The site on this putative DNA polymerase domain protein posed a familiar chemical problem. Its largely helical surface mixes oily side chains with amides and charges, and a binder covering such a surface must compensate for the water it strips from polar groups.

Target sequence: MLFLPYDFETTGLTVHPKAPLGMQPRPIEFAGLLTDGKEILETFEFIINPEIVIEEIITKITGLTNEDLECNPPFINFVPQLKEIFKKTDATIAHNHAFDKNILDYALQREGLTLGDVNFPEINICTVEQTLPIFGRRVKLQELYELYFGKYEQKHRALDDVILLHKVCQQIGVYDIWSK

Starting minibinder, 93 residues: SSVKIRKIRKMIRALKKGDDSGLKETGKLIKKIVKDARGDKEAHRKLKANRLFFRLFSKQLLKTKDKGLKAAARKFLRAHLRRIIEIQKELDQ

A model of the two together, with the target as the first chain:
């Protein structure tokens, strides 16, 4: 069984679901890794031109400038790659998976596409949902990581967060539950 | 210690059959394993984290009436118990 821990960096947080599509945030970075739960088989990292000017606060949070983004292809150019990645994937994993799925869905809708058009897997694993009932609160990914590995120096790259998510999944039993 | 590992394996097998009766005794054993590992900083941290999740999932298992949540909790308990075995084996070497 092949898993895809993944993460999007965006131009902001999602707003009300009834808001116009143009008011929803746009992806600016995708990171993911393909794994059987033991080995990292492949890693993926895209910088995505959102085709809008981003606010200075987004640059401060993500480390990505408008100049960085403008030099990269827009989202539509990555759709063929995403389709191939998801075709290889049995289950997606994200920390707060609904957010990342919504970002992807909004980006696809802007292109007249659906999650089905890119082979988005039916099995979606949310590490927030898996840990919420047992902690009685939402737990940040960094907090889960630090339980097992000690203090983490925060980095600005989406792929580093995906690797951290992968390591947490190995420790808390996500891969064990889905593997035989 | 092979005695500790055998007792944990017995609990894993019991959980697979839906027998939760050994959770309290297993919790006491895990507490001792954590205490005995204080001399190895990395192993001690990992054992403490696995003990925390064992306690949290045991609490969920005993409180919930939902069969699906019980089954999921038992799977997570077994996963953390297997990790405790791995760490204990490394300490024994």

Every structure and every gain, loss or tie described here was computed rather than measured. Replacements always refer to the binder, and each round was compared with the working design, the best variant up to then.

## Round 1: R83L

The binder was changed by R83L in helix 4. The starting design could not be placed reliably on the target, so the arginine had no assignable partners. What followed for predicted binding was impairment, with the placement still uncertain.

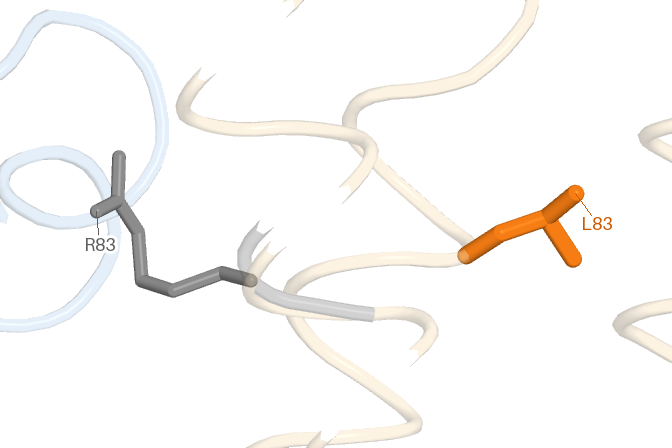
R83L, with the old binder overlaid on the new pose, the old side chain gray and the new orange; target residues, elsewhere blue, are too distant to appear. The close-ups each come from a single predicted structure, whose polar contacts are dashed; the description keeps to bonds found in a majority of the models.

## Round 2: F76A

Given F76A, which removed a helix 4 ring with no known partners, the binder was predicted to bind worse. Lost nonpolar bulk may have mattered, but no dependable structure showed where.

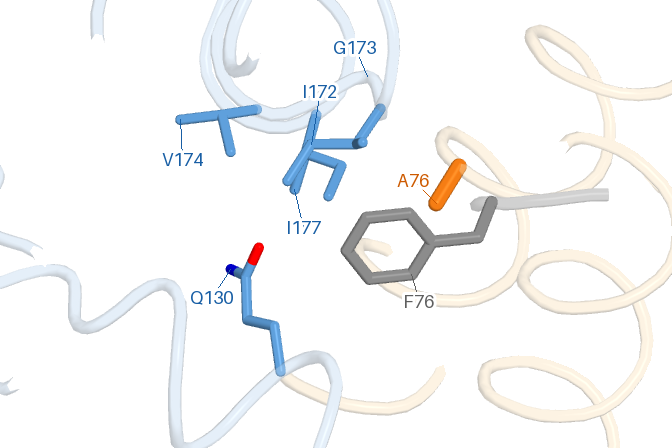
F76A near target Gln130, Ile172 and Ile177.

## Round 3: R45S/A49L

With R45S/A49L present in helix 3, removing a charge and enlarging a small side chain, the binder's hold was predicted to loosen. Contacts were unresolved before and after, and neither replacement could be blamed alone.

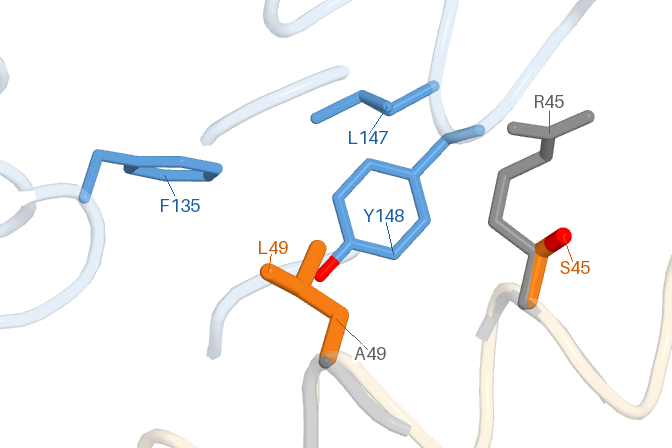
R45S/A49L, with the old binder overlaid on the new pose, near target Phe135, Leu147 and Tyr148.

## Round 4: L56D

L56D exchanged a helix 3 leucine, its surroundings still undefined, for a carboxylate. Computed affinity declined relative to the working design. The cost of burying a charge was a plausible cause, though the complex remained unresolved.

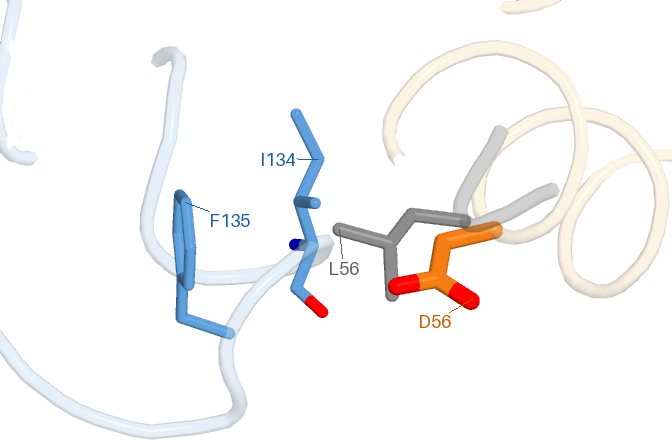
L56D beside target Ile134 and Phe135.

## Round 5: L56V/Q60E/K75Y

The still unplaced binder was changed by L56V/Q60E/K75Y, shortening a leucine, adding an acid and trading a lysine for a ring. The predicted result was weaker binding, with no trustworthy contacts to explain it.

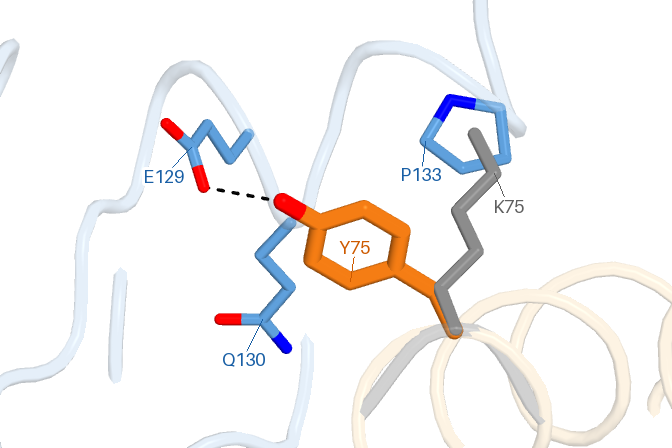
K75Y, with the old binder overlaid on the new pose, near target Glu129, Gln130 and Pro133.

## Round 6: N50I/F57L/K75Y

Given N50I/F57L/K75Y, again at positions without known partners, the binder was expected to bind worse. Its orientation stayed unclear. K75Y had now featured in two setbacks, but never alone.

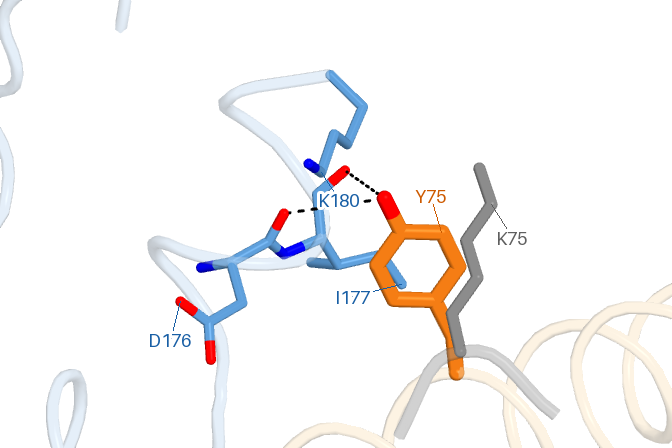
K75Y near target Asp176, Ile177 and Lys180.

## Round 7: L52M

With L52M supplying a more flexible side chain in helix 3, the modelled hold loosened. Neither version gave reliable contacts, and the start remained the working design.

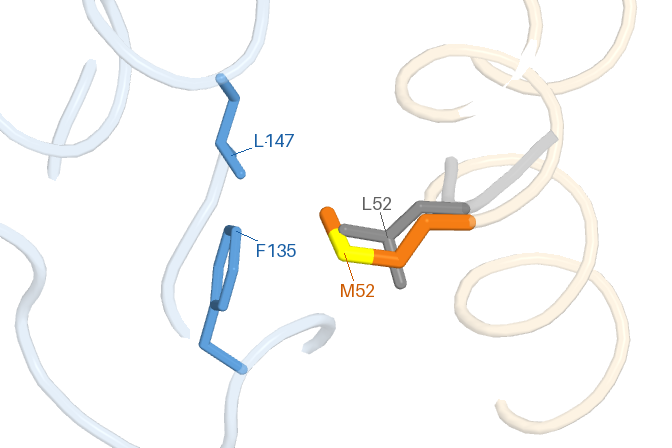
L52M beside target Phe135 and Leu147.

## Round 8: N50H

N50H put an imidazole in place of a helix 3 amide whose partners were unknown. Computed affinity improved greatly, and this became the working design.

The complex now had a well-defined arrangement, in which binder His50 hydrogen-bonded to target Tyr148 and Gln171 and lay against both. Histidine probably suited this spot because it offers a flat packing surface together with polar nitrogens.

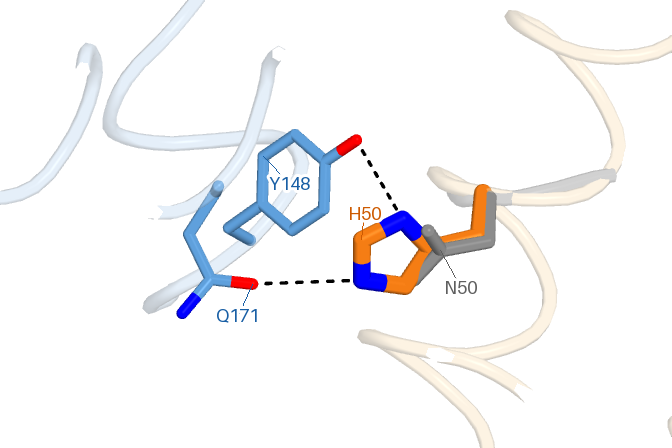
N50H beside target Tyr148 and Gln171.

## Round 9: R45Q/H50F/F53W

The binder was changed by R45Q/H50F/F53W. Its Arg45 had lain along target residues Leu147 to Gly150, His50 had bonded to target Tyr148 and Gln171, and Phe53 had nestled among target Ile134, Phe135, Tyr148 and Ile172. Severe predicted impairment followed, and the set was dropped.

The binding arrangement became uncertain again. Phenylalanine cannot reproduce histidine's hydrogen bonds, tryptophan may have been too large, and glutamine has less reach than arginine, but these effects were not separated.

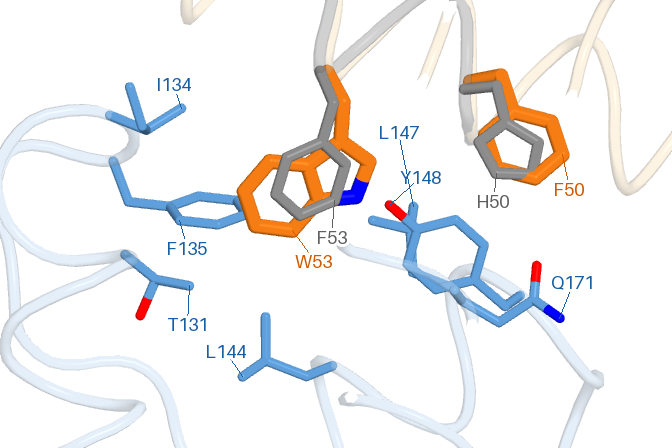
F53W and H50F among target residues including Ile134, Phe135, Tyr148 and Gln171.

## Round 10: Q60L/A79H

Binder Gln60 in helix 3 had touched target Ile134, and Ala79 in helix 4 had touched target Asp176. Given Q60L/A79H, the binder was expected to bind better, and both were kept.

Leu60 retained the Ile134 contact. His79 hydrogen-bonded to target Asp176 and the backbone of Gln171 and Gly173, while resting against Gln171 through Gly173. Binder His80 and Arg83 lost their bonds to the target backbone at Ile172 and Gln170, respectively. The new polar network, the oilier partner for Ile134, or both presumably outweighed those losses.

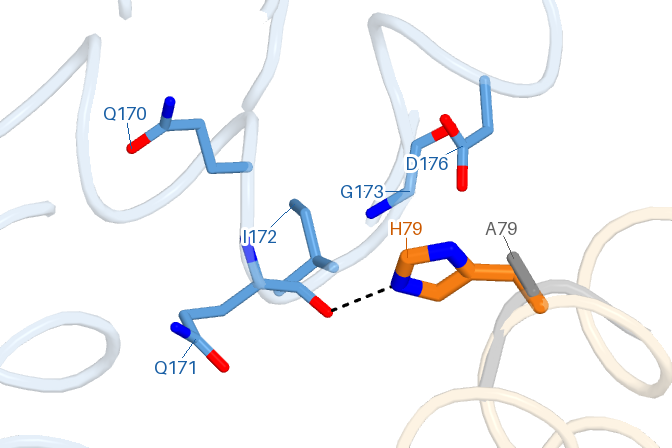
A79H near target Gln171, Ile172, Gly173 and Asp176.

## Round 11: F57S/A72Y/R83Q

Binder Phe57 had leaned on target Ile134, Ala72 in helix 4 had lacked a steady partner, and Arg83 had hydrogen-bonded to target Gln171. With F57S/A72Y/R83Q present, the predicted hold tightened, and all three were carried forward.

Ser57 and Gln83 only grazed the target, whereas Tyr72 met target Gln130 and Pro133 and hydrogen-bonded to the glutamine's side chain and backbone. Binder Leu60 shifted from target Ile134 to Pro133, and binder Phe76 gained Ile134 while leaving Gly173. Binder His80 recovered its backbone bond, and Lys46 lost touch with target Tyr148. The tyrosine's reach was an attractive explanation, but it was never tested alone.

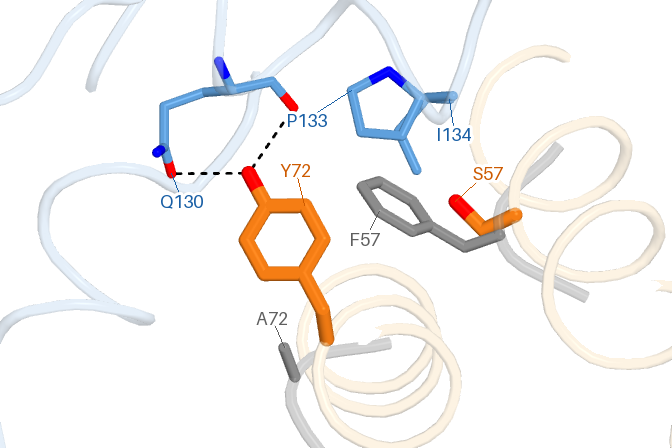
A72Y and F57S near target Gln130, Pro133 and Ile134.

## Round 12: K75I

K75I replaced a helix 4 lysine that had rested against target Ile177. Computed affinity declined, so lysine stayed. Ile75 still reached Ile177, but binder His80 lost its bond to the target's Ile172 backbone. Branching close to the main chain may have disturbed how the helix sat.

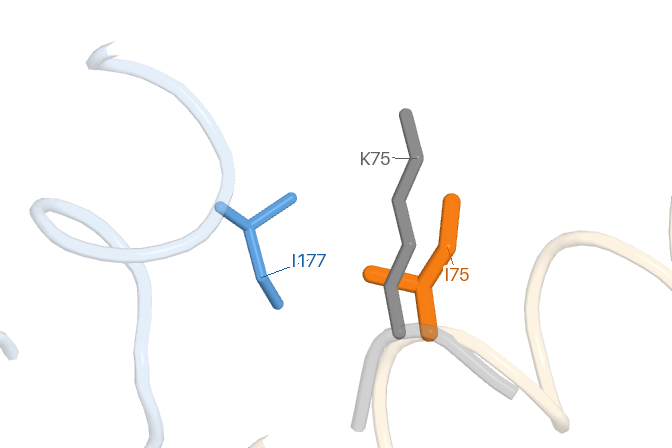
K75I beside target Ile177.

## Round 13: L52F

The binder was changed by L52F, where leucine had contacted target Leu147. Predicted binding suffered, and leucine was retained. The ring met target Phe135 instead of Leu147. Since methionine had also fared worse, leucine's shape probably mattered beyond its hydrophobicity.

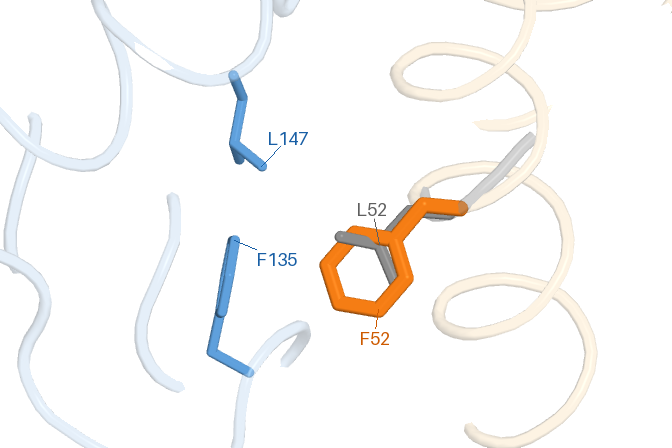
L52F beside target Phe135 and Leu147.

## Round 14: F76V

Binder Phe76 had been lodged against target Ile134 and Ile177. Given F76V, the binder was predicted to bind better, and valine entered the working design.

Val76 kept both partners. Binder Lys46 regained target Tyr148 and binder Leu69 reached target Pro133, although Tyr72 left that proline and His80 lost its backbone bond. A smaller side chain may have let the helices settle more comfortably. Alanine had perhaps been too small, though it was tried in a different background.

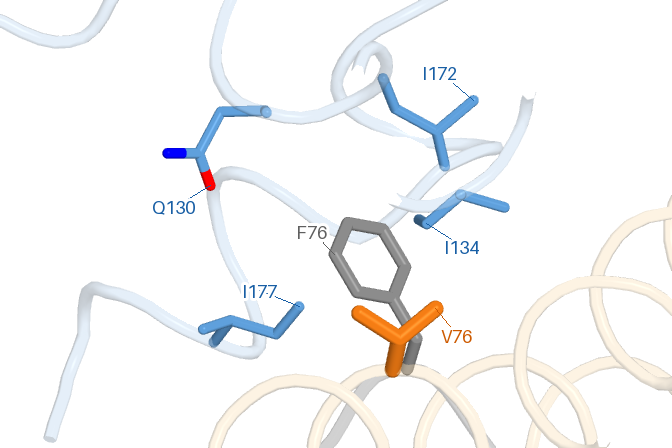
F76V among target Gln130, Ile134, Ile172 and Ile177.

## Round 15: L69K/K75M

In helix 4, Leu69 had touched target Pro133 and Lys75 target Ile177. With L69K/K75M present, the modelled hold stayed about the same, and the pair was not adopted.

Lys69 found no steady partner, Met75 kept Ile177, and binder Tyr72 gained target Ile134. Either both replacements mattered little or their effects cancelled.

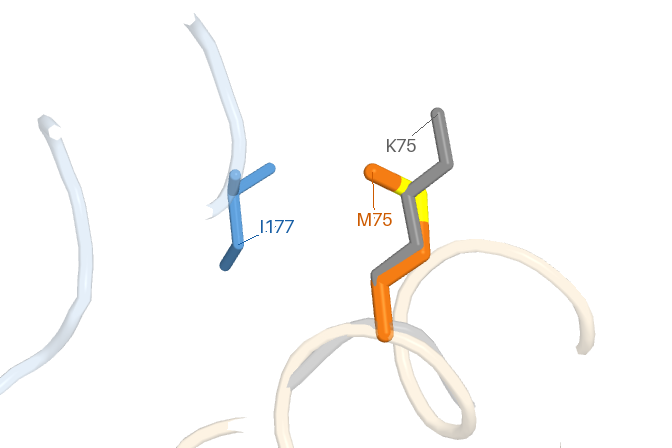
K75M beside target Ile177.

## Round 16: F54Y

F54Y added a hydroxyl to a helix 3 ring that had no persistent target contact. Computed affinity was on par with the working design, which was left unchanged. Tyrosine also stayed clear of the target, the likely reason for the tie.

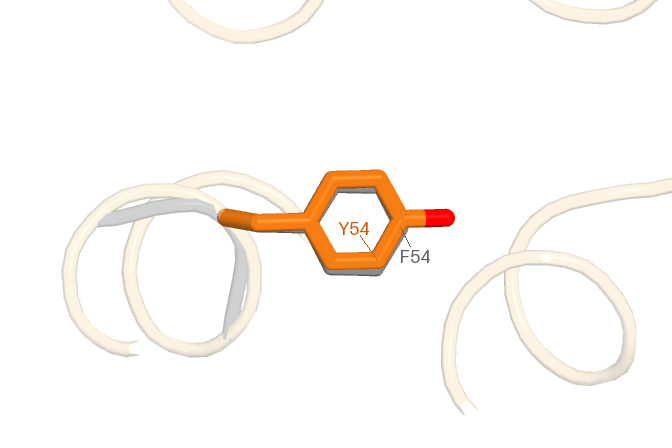
F54Y, with no target residue near enough to be drawn.

## What the target wants from a binder

The best design came from round 14. It carried N50H/F57S/Q60L/A72Y/F76V/A79H/R83Q, had a confidently modelled interface, and was predicted to bind far better than the start.

Final sequence: SSVKIRKIRKMIRALKKGDDSGLKETGKLIKKIVKDARGDKEAHRKLKAHRLFFRLSSKLLLKTKDKGLKAYARKVLRHHLRQIIEIQKELDQ

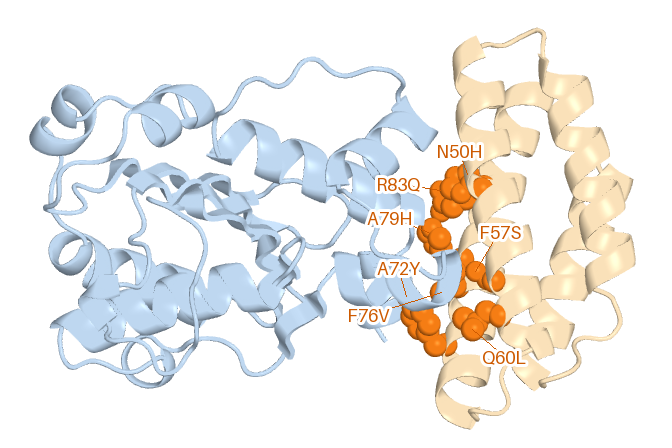
The final complex, with the target pale blue, the binder pale orange and side chains differing from the start as orange spheres.

The predictions favored two helices combining fitted nonpolar side chains with hydrogen-bonding rings. On binder helix 3, the clearest preference was His50, facing target Tyr148 and Gln171. Phe53 and Leu56 covered the target's Ile134 and Phe135, while Arg45, Lys46, Ala49 and Leu52 lined its Leu147 to Gly150 stretch.

On binder helix 4, the models preferred a medium-sized hydrophobe, Val76, against target Ile134 and Ile177. Polar rings at binder positions 72 and 79, each favored only alongside other replacements, engaged target Gln130 and the region from Gln171 to Asp176. Binder Arg82 added a salt bridge to that aspartate.

The predictions argued against aspartate at binder position 56, methionine or phenylalanine at 52, isoleucine at 75 and alanine at 76. Purely nonpolar residues at 50 were also suspect, though tested only in combinations. Overall, the predictions favored matching side-chain shape and supplying polar partners over simply adding hydrophobic bulk.